Biochemist: The target is large ribosomal subunit protein uL22 from Chloroflexota.

Target sequence: MQVRAIAKDIGISPRKMRLVTNAVKGLRVNEALAILQYLPNAGATPVRKVVASAAANAENNYSLNPDDLYILNIVADDSFRIKRVKPRSHGRAARILRRFCHVTVIVSDDPADAGR

Starting minibinder sequence: QINLTFKSRESMRIFIRRFKILFRLYRDENGDDDDDDLSMKIKNPNGRPLDDDDEYIIVLKIKDKDGNPETIRFILRLVQ

The two are predicted to dock like this:
């Protein structure tokens, strides 16, 4: 049984976010949550929340055992970009491009889903 | 300390590689010239040849939100 959750419009670039999502891909959910609690990287908190949300959905909606869940897949995609004005000295502003991402996680309790 | 289990040596090695990349980003963003306190060490407690071990220990030295040093241990085990 595969269960999905998405976190939209996270203010971390997809490139930096993918470093976090790739590090937890394939782990048991409880192991991933423990790592994400201690990782100091900025993407760790949003990823921890979306993984926890997927696990809660699996337990609450489909009565799956959280201890049997693993991260089948987790990806970060581009969302949108916002121009930000960065403070500079005295009356000067510089525009920078701020990137946002979506994180999608799929958790599963079926060992056959991990076969490839 | 945090315990991780892996079903194959390949998945454990991929995790270690990815975790190294993630820690390098953290260190680059937070630990420029003067920070000997940020480190990652990988230990082979059994003393067996590389690629034959069933257990690895990752020791992270990081800083918490108050700037105080913190050490975190991850124990990686190959099962079955």
């Amino acid at each position: 049984m595969q269960v999905r959750a998405i976190a939209k419009d996270i203010g971390i670039s997809p490139r930096k976010m993918r470093l976090v999502t790739n590090a937890v891909k394939g782990l048991r959910v409880n192991e991933a949550l423990a790592i994400l609690q201690y990782l100091p990287n900025a993407g760790a908190t949003p990823v921890r929340k979306v993984v926890a949300s997927a696990a809660a959905n699996a337990e609450n909606n489909y009565s799956l055992n959280p201890d049997d869940l693993y991260i089948l897949n987790i990806v970060a995609d581009d969302s949108f970009r916002i121009k930000r004005v960065k403070p500079r000295s005295h009356g000067r502003a510089a525009r920078i491009l701020r990137r946002f991402c979506h994180v999608t996680v799929i958790v599963s309790d079926d060992p056959a889903d991990a076969g490839r | 300390q945090i315990n991780l289990t892996f079903k194959s040596r390949e998945s454990m090695r991929i995790f270690i590689r990815r975790f190294k990349i993630l820690f390098r980003l953290y260190r680059d963003e937070n630990g420029d010239d003067d920070d000997d306190d940020l480190s990652m060490k990988i230990k082979n407690p059994n003393g067996r040849p590389l690629d034959d071990d069933d257990e690895y220990i990752i020791v992270l030295k990081i800083k918490d939100k108050d700037g105080n040093p913190e050490t975190i241990r991850f124990i990686l085990r190959l099962v079955q």

Structural biologist: Every structure and outcome here is a computed prediction, not a measurement.

Biochemist: Does mutating the binder's glutamate 29 to arginine disrupt its association with the target?

Structural biologist: Glu29, on the binder's helix, forms a salt bridge with target Lys16. Yes, predicted association is disrupted, and the mutation is dropped. Arg29 finds no steady partner, and binder Ile2 and Ile21 lose contact with target Ile35 and Leu19, respectively. Reversing the charge probably turns attraction to the lysine into repulsion.

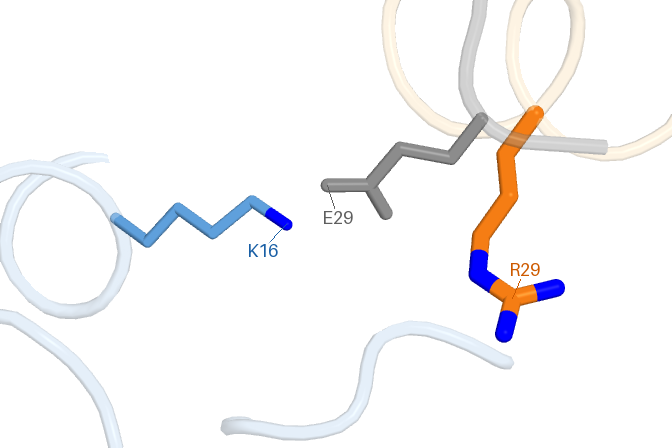
Glutamate 29 to arginine near target Lys16, with the old side chain gray, the new one orange and target residues blue. Only one of the repeated predictions is pictured each time, with dashes for its possible hydrogen bonds; the text counts only contacts that most of the models share.

Biochemist: What does threonine 5 to glutamate do to affinity?

Structural biologist: Thr5, on the binder's first strand, hydrogen-bonds to target Glu31 through both backbone and side chain. Predicted affinity holds steady, so threonine stays. Glu5 keeps the backbone bond and forms a salt bridge with target Arg28, perhaps offsetting the lost side-chain bond.

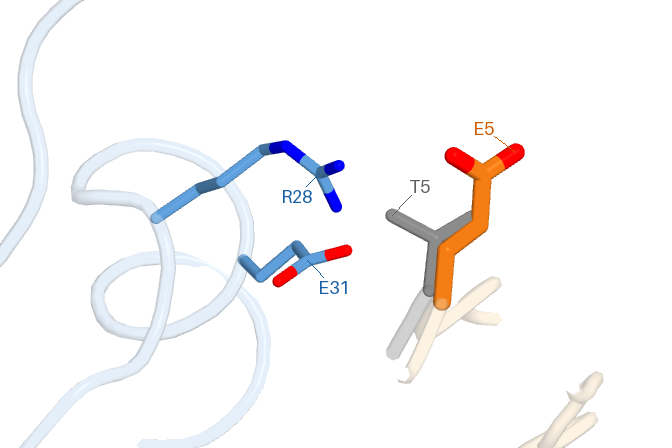
Threonine 5 to glutamate, with target Arg28 and Glu31.

Biochemist: Say whether threonine 5 to histidine, at that same contact with target Glu31, raises binding.

Structural biologist: It doesn't; modelled binding is flat, and threonine stays. His5 reproduces both bonds, suggesting that this position accepts various polar side chains.

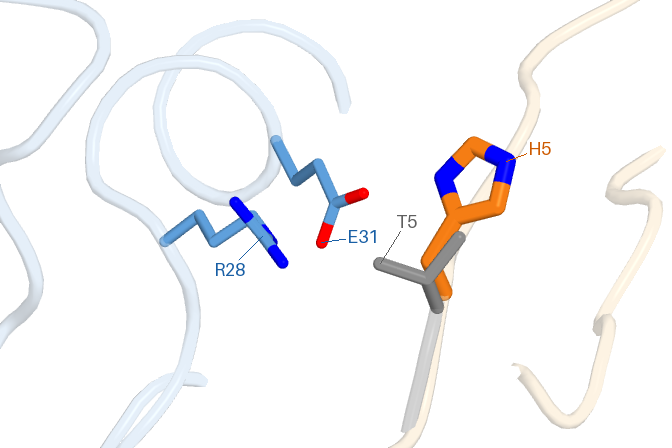
Threonine 5 to histidine, with target Arg28 and Glu31.

Biochemist: Is a design with isoleucine 2 to arginine and glutamate 70 to aspartate worse at binding than the best design so far?

Structural biologist: Binder Ile2 rests against target Ala34, Ile35 and Tyr38, while Glu70 only grazes that tyrosine. Yes, it is predicted to be far worse, and is discarded. No reliable placement emerges. A charge on that hydrophobic patch may be responsible, but neither mutation is tested alone.

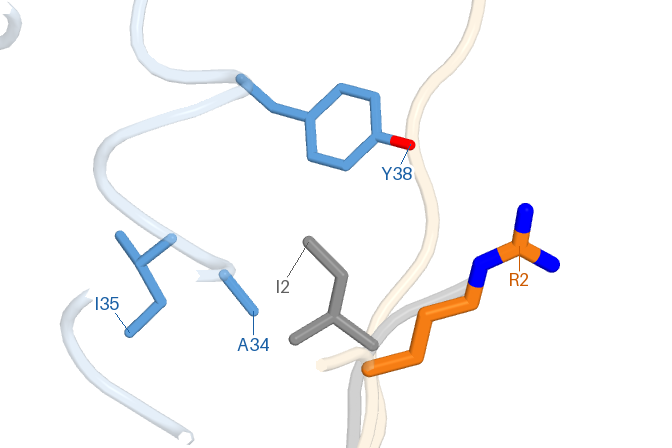
Isoleucine 2 to arginine, overlaid on the earlier pose, with target Ala34, Ile35 and Tyr38.

Biochemist: Claim: leucine 22 to threonine makes a better binder. Agree or disagree?

Structural biologist: Leu22, on the binder's helix, nestles among target Leu19, Val20, Leu39 and Asn41, and its backbone bonds to that asparagine. Disagree; predicted binding is worse, so leucine stays. The binder's position becomes uncertain. Threonine is probably too short and polar for this largely greasy site.

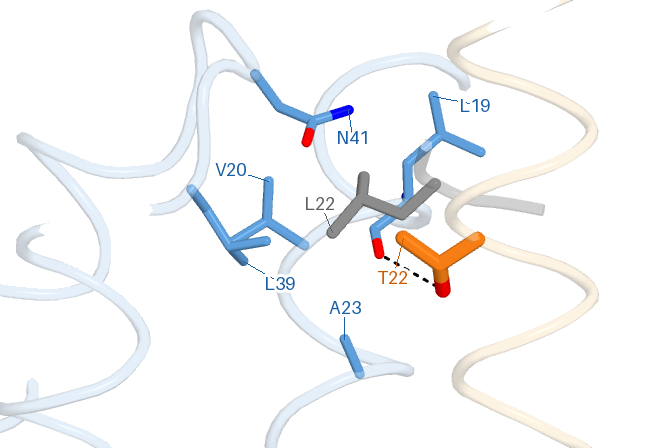
Leucine 22 to threonine, with target Leu19, Val20, Leu39 and Asn41.

Biochemist: Rate leucine 22 to serine with tyrosine 26 to glutamine: helps, hurts, or neutral?

Structural biologist: Binder Leu22 fills that same site, and Tyr26 leans on target Pro40. The pair hurts predicted binding badly and is dropped. There is no dependable bound structure. Losing nonpolar surface from successive helical turns is a plausible cause, though each mutation's share is unknown.

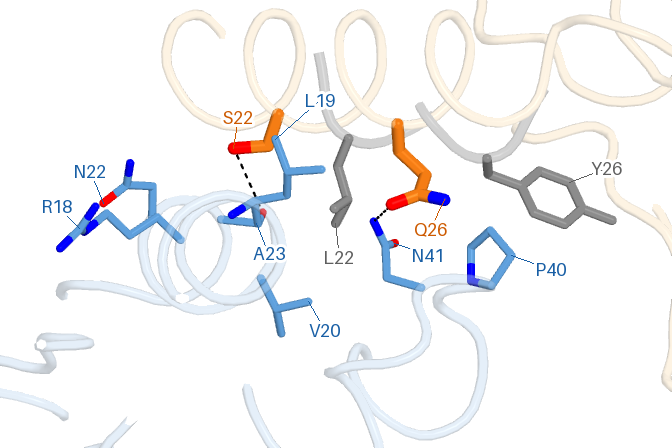
Leucine 22 to serine and tyrosine 26 to glutamine, with target Leu19, Val20, Pro40 and Asn41.

Biochemist: Does phenylalanine 6 to tyrosine disrupt association?

Structural biologist: Phe6, on the binder's first strand, touches target Leu27. No, predicted association is promoted, and this becomes the best design so far. Tyr6 lies against target Glu31 and hydrogen-bonds to it. The binder shifts, gaining bonds from its Thr5 backbone to target Arg28 and from its Arg18 to the backbone of target Ala23, while its first strand loses packing on target Ala34 and Ile35. The added hydroxyl, a good partner for a carboxylate, probably favors this arrangement.

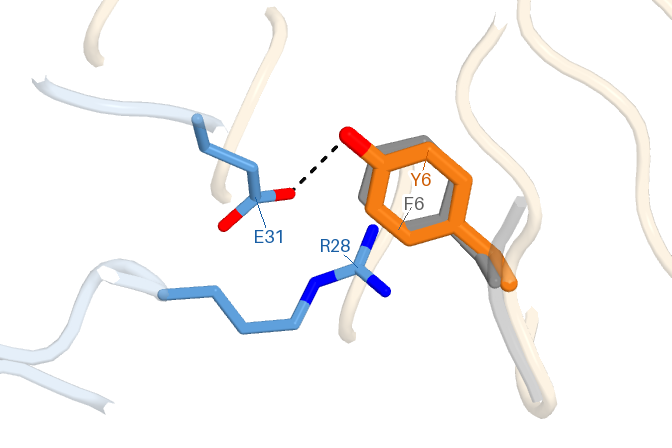
Phenylalanine 6 to tyrosine, with the old binder overlaid on the new pose beside target Arg28 and Glu31.

Biochemist: With Tyr6 carried forward, what does phenylalanine 19 to tryptophan do to affinity?

Structural biologist: Phe19, on the binder's helix, contacts target Ile35 and Leu39. The mutation sharply lowers predicted affinity and is rejected. The complex cannot be modelled with confidence, possibly because the larger ring crowds the interface.

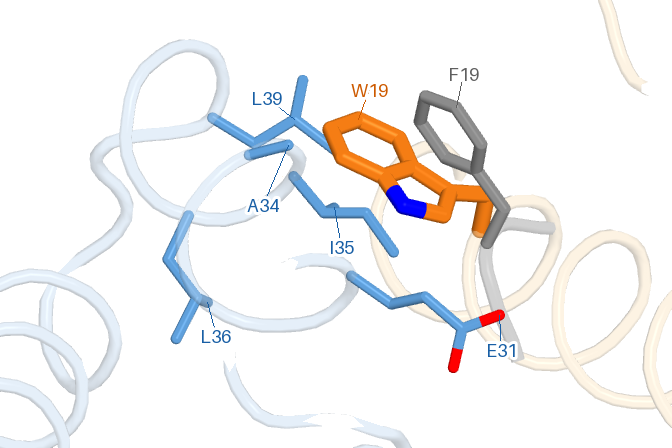
Phenylalanine 19 to tryptophan, overlaid on the earlier pose, with target Ile35, Leu36 and Leu39.

Biochemist: Say whether phenylalanine 19 to leucine, facing those same residues, raises binding.

Structural biologist: It doesn't; computed binding is flat, and the mutation is not kept. The leucine still reaches target Ile35 but not Leu39, and binder Phe23 and Ile62 also lose contacts. The aromatic ring appears dispensable here.

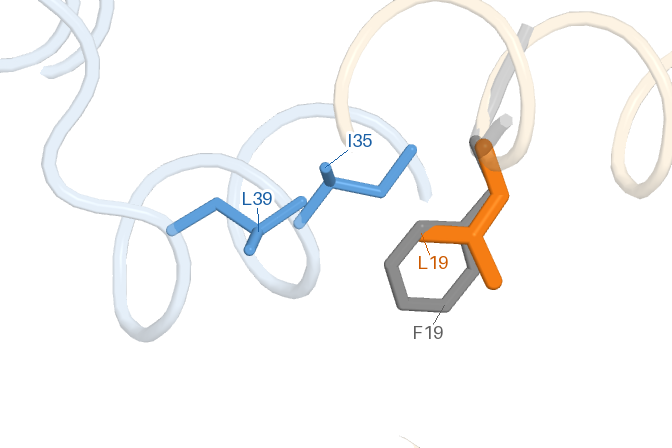
Phenylalanine 19 to leucine, with target Ile35 and Leu39.

Biochemist: Is a design with arginine 18 to leucine and phenylalanine 74 to isoleucine worse than the best design so far?

Structural biologist: Binder Arg18 hydrogen-bonds to the target backbone at Ala23 and Lys25 and lies along Ala23 and Leu27. Binder Phe74, on the fourth strand, touches target Ala34. Yes, predicted binding is far worse, so both stay. No trustworthy pose results. Leucine cannot donate arginine's hydrogen bonds, but losing the ring could matter too.

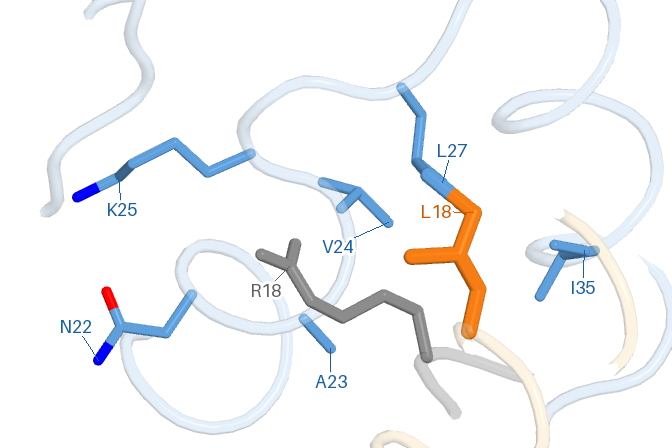
Arginine 18 to leucine, with target Asn22, Ala23, Lys25 and Leu27.

Biochemist: Claim: leucine 25 to histidine makes a better binder. Agree or disagree?

Structural biologist: Leu25, on the binder's helix, meets target Leu19. Disagree; it is expected to bind far worse, and is dropped. His25 still touches that leucine, but the binder shifts. Its Tyr6 and Phe15 lose target Glu31, while its first strand regains the earlier packing on target Ala34 and Ile35. A polar ring may suit the leucine poorly and unsettle distant contacts.

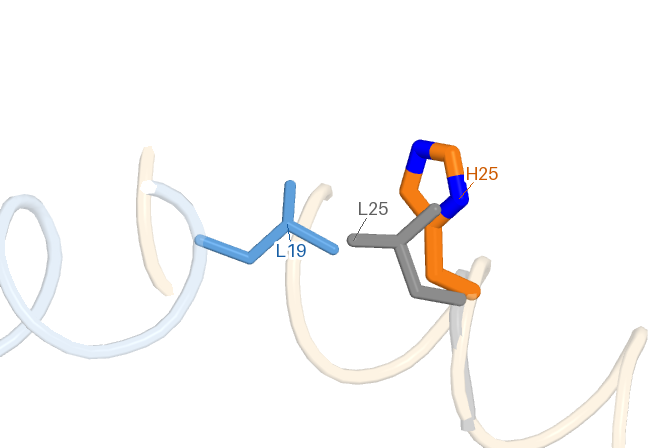
Leucine 25 to histidine, with the old binder overlaid on the new pose beside target Leu19.

Biochemist: Rate phenylalanine 15 to histidine: helps, hurts, or neutral?

Structural biologist: Phe15, on the binder's helix, covers target Glu31 and Ile35. The mutation greatly hurts predicted binding and is discarded. With placement uncertain, I can only infer that histidine is too polar to replace phenylalanine against the isoleucine.

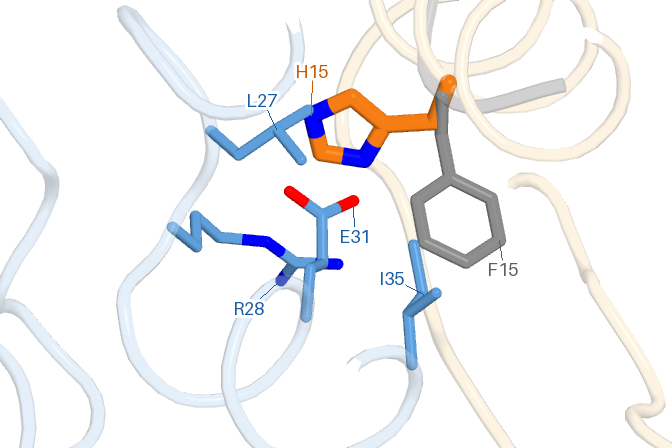
Phenylalanine 15 to histidine, overlaid on the earlier pose, with target Leu27, Glu31 and Ile35.

Biochemist: Does leucine 25 to tyrosine with asparagine 30 to tyrosine disrupt association?

Structural biologist: Binder Leu25 touches target Leu19, while binder Asn30 has no steady partner. Yes, modelled association is severely disrupted, and neither is kept. No clear docking emerges. The bulky rings may fit poorly along this part of the helix, but their effects cannot be separated.

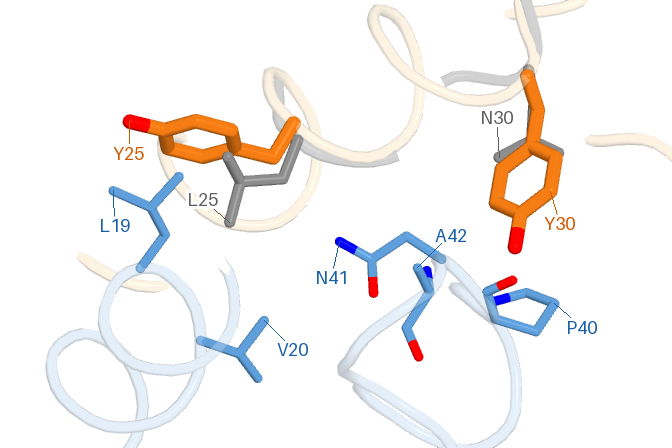
Leucine 25 to tyrosine and asparagine 30 to tyrosine, overlaid on the earlier pose, with target Leu19, Pro40 and Asn41.

Biochemist: What does tyrosine 26 to phenylalanine with asparagine 30 to glutamate do to affinity?

Structural biologist: Binder Tyr26 sits against target Leu39 and Pro40, and binder Asn30 still lacks a stable contact. The pair lowers predicted affinity steeply and is rejected. Phe26 keeps that packing and adds target Asn41, Glu30 engages nothing consistently, and binder Ile62 loses target Tyr38. These contacts don't explain so large a drop.

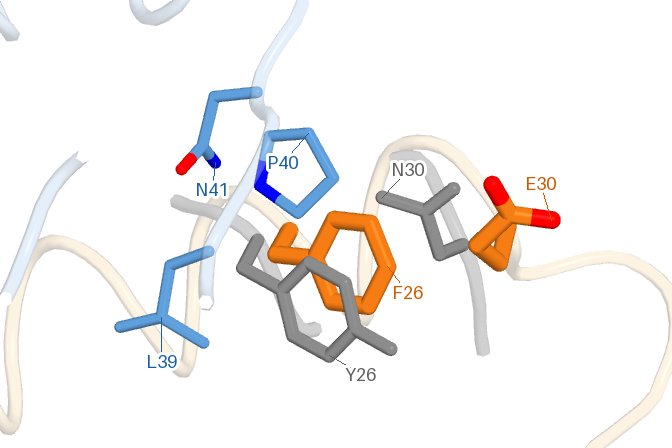
Tyrosine 26 to phenylalanine and asparagine 30 to glutamate, with target Leu39, Pro40 and Asn41.

Biochemist: Say whether leucine 4 to phenylalanine raises binding.

Structural biologist: Leu4, on the binder's first strand, touches only target Glu31. It does raise predicted binding, giving a new best design so far. Phe4 spreads across target Asn30, Glu31 and Ala34, so the broad ring probably covers this helix more fully.

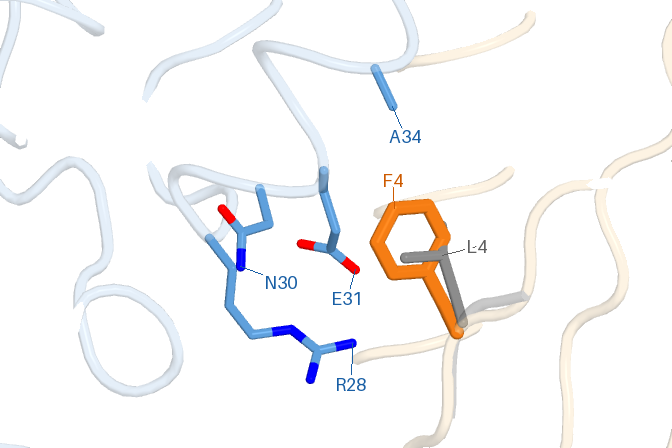
Leucine 4 to phenylalanine, with target Asn30, Glu31 and Ala34.

Biochemist: Keeping Phe4 and Tyr6, is a design with phenylalanine 19 to alanine and isoleucine 72 to valine worse at binding?

Structural biologist: Binder Phe19 contacts target Ile35 and Leu39, and Ile72, on the fourth strand, contacts target Tyr38. No, it is predicted to be better, and both mutations are carried forward. Ala19 retains target Ile35 and Val72 retains Tyr38. Binder Tyr6, Phe15 and Glu29 gain packing on target Arg28, Leu27 and Ala42, respectively, though binder Ile21 loses target Ala23. Smaller side chains may let the surfaces settle together, consistent with tryptophan faring badly at 19 and leucine being tolerated. Neither mutation can be credited alone.

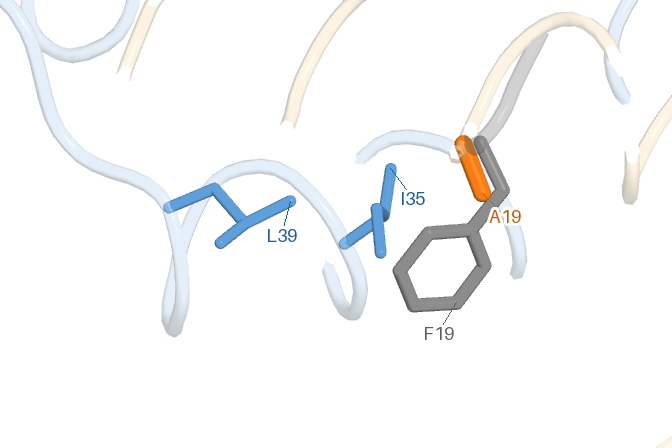
Phenylalanine 19 to alanine, with target Ile35 and Leu39.

Biochemist: Claim: lysine 43 to valine improves on that design. Agree or disagree?

Structural biologist: Lys43, on the binder's second strand, makes no lasting target contact. Disagree; predicted binding is about equal, and lysine stays. Valine makes none either, presumably because the position lies outside the interface.

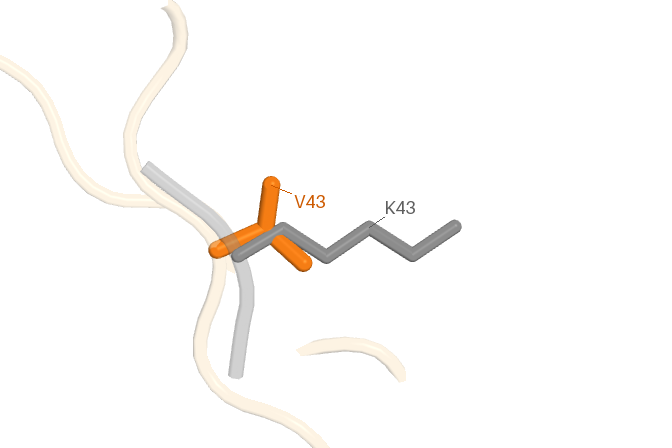
Lysine 43 to valine, with no target residue near enough to draw.

Biochemist: Rate isoleucine 2 to proline: helps, hurts, or neutral?

Structural biologist: Binder Ile2 now touches only target Tyr38. The mutation is predicted to be neutral and is not adopted. Pro2 keeps that contact and adds target Ala34, suggesting that a compact nonpolar residue suffices.

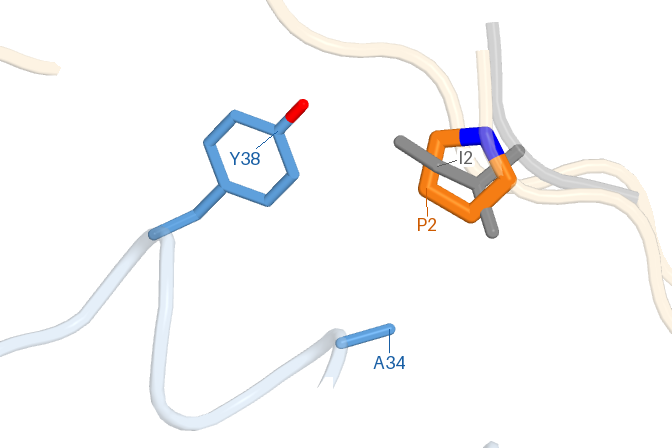
Isoleucine 2 to proline, with target Ala34 and Tyr38.

Biochemist: Does isoleucine 62 to glutamine disrupt association?

Structural biologist: Ile62, on the binder's third strand, presses against target Tyr38. Yes, computed association is disrupted, so isoleucine stays. Gln62 instead hydrogen-bonds to that tyrosine's backbone. Binder Leu22 and Tyr26 gain contacts with target Asn41, but binder Phe74 loses Tyr38, and binder Asn30 loses a bond it now makes to the backbone of target Pro40. The new contacts apparently don't repay the lost ones, particularly the packing around the tyrosine.

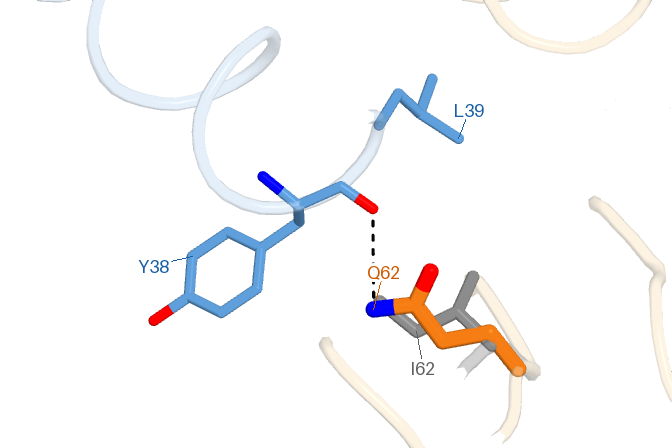
Isoleucine 62 to glutamine, with target Tyr38 and Leu39.

Biochemist: Which design is best overall?

Structural biologist: The one combining leucine 4 to phenylalanine, phenylalanine 6 to tyrosine, phenylalanine 19 to alanine and isoleucine 72 to valine. It is predicted to bind far better than the start, with a confidently modelled interface.

Final sequence: QINFTYKSRESMRIFIRRAKILFRLYRDENGDDDDDDLSMKIKNPNGRPLDDDDEYIIVLKIKDKDGNPETVRFILRLVQ

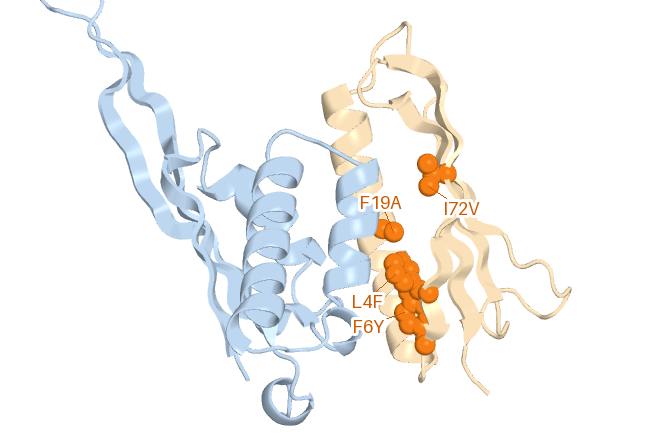
The final complex, with the target pale blue, the binder pale orange and side chains that differ from the start as orange spheres.

Biochemist: What does this target want from a binder?

Structural biologist: The predictions favor nonpolar cover over target Leu19, Leu27, Ala34, Ile35, Tyr38 and Leu39, bordered by hydrogen bonds. On the binder's first strand, that means phenylalanine at 4 and a tyrosine at 6 that bonds to target Glu31. On its helix, they favor phenylalanine at 15, leucines at 22 and 25, and glutamate over arginine at 29. Binder positions 62, 72 and 74 supply hydrophobic packing around target Tyr38.

From paired mutations only, they also favor small Ala19 alongside Val72, keeping Arg18 to bond with the target backbone, and keeping Tyr26 and Asn30 beside target Pro40. Binder positions 2, 5 and 43 allow some variation. The predictions argue against tryptophan at 19 and polar replacements at 15, 22, 25 or 62, even where one offers a new hydrogen bond.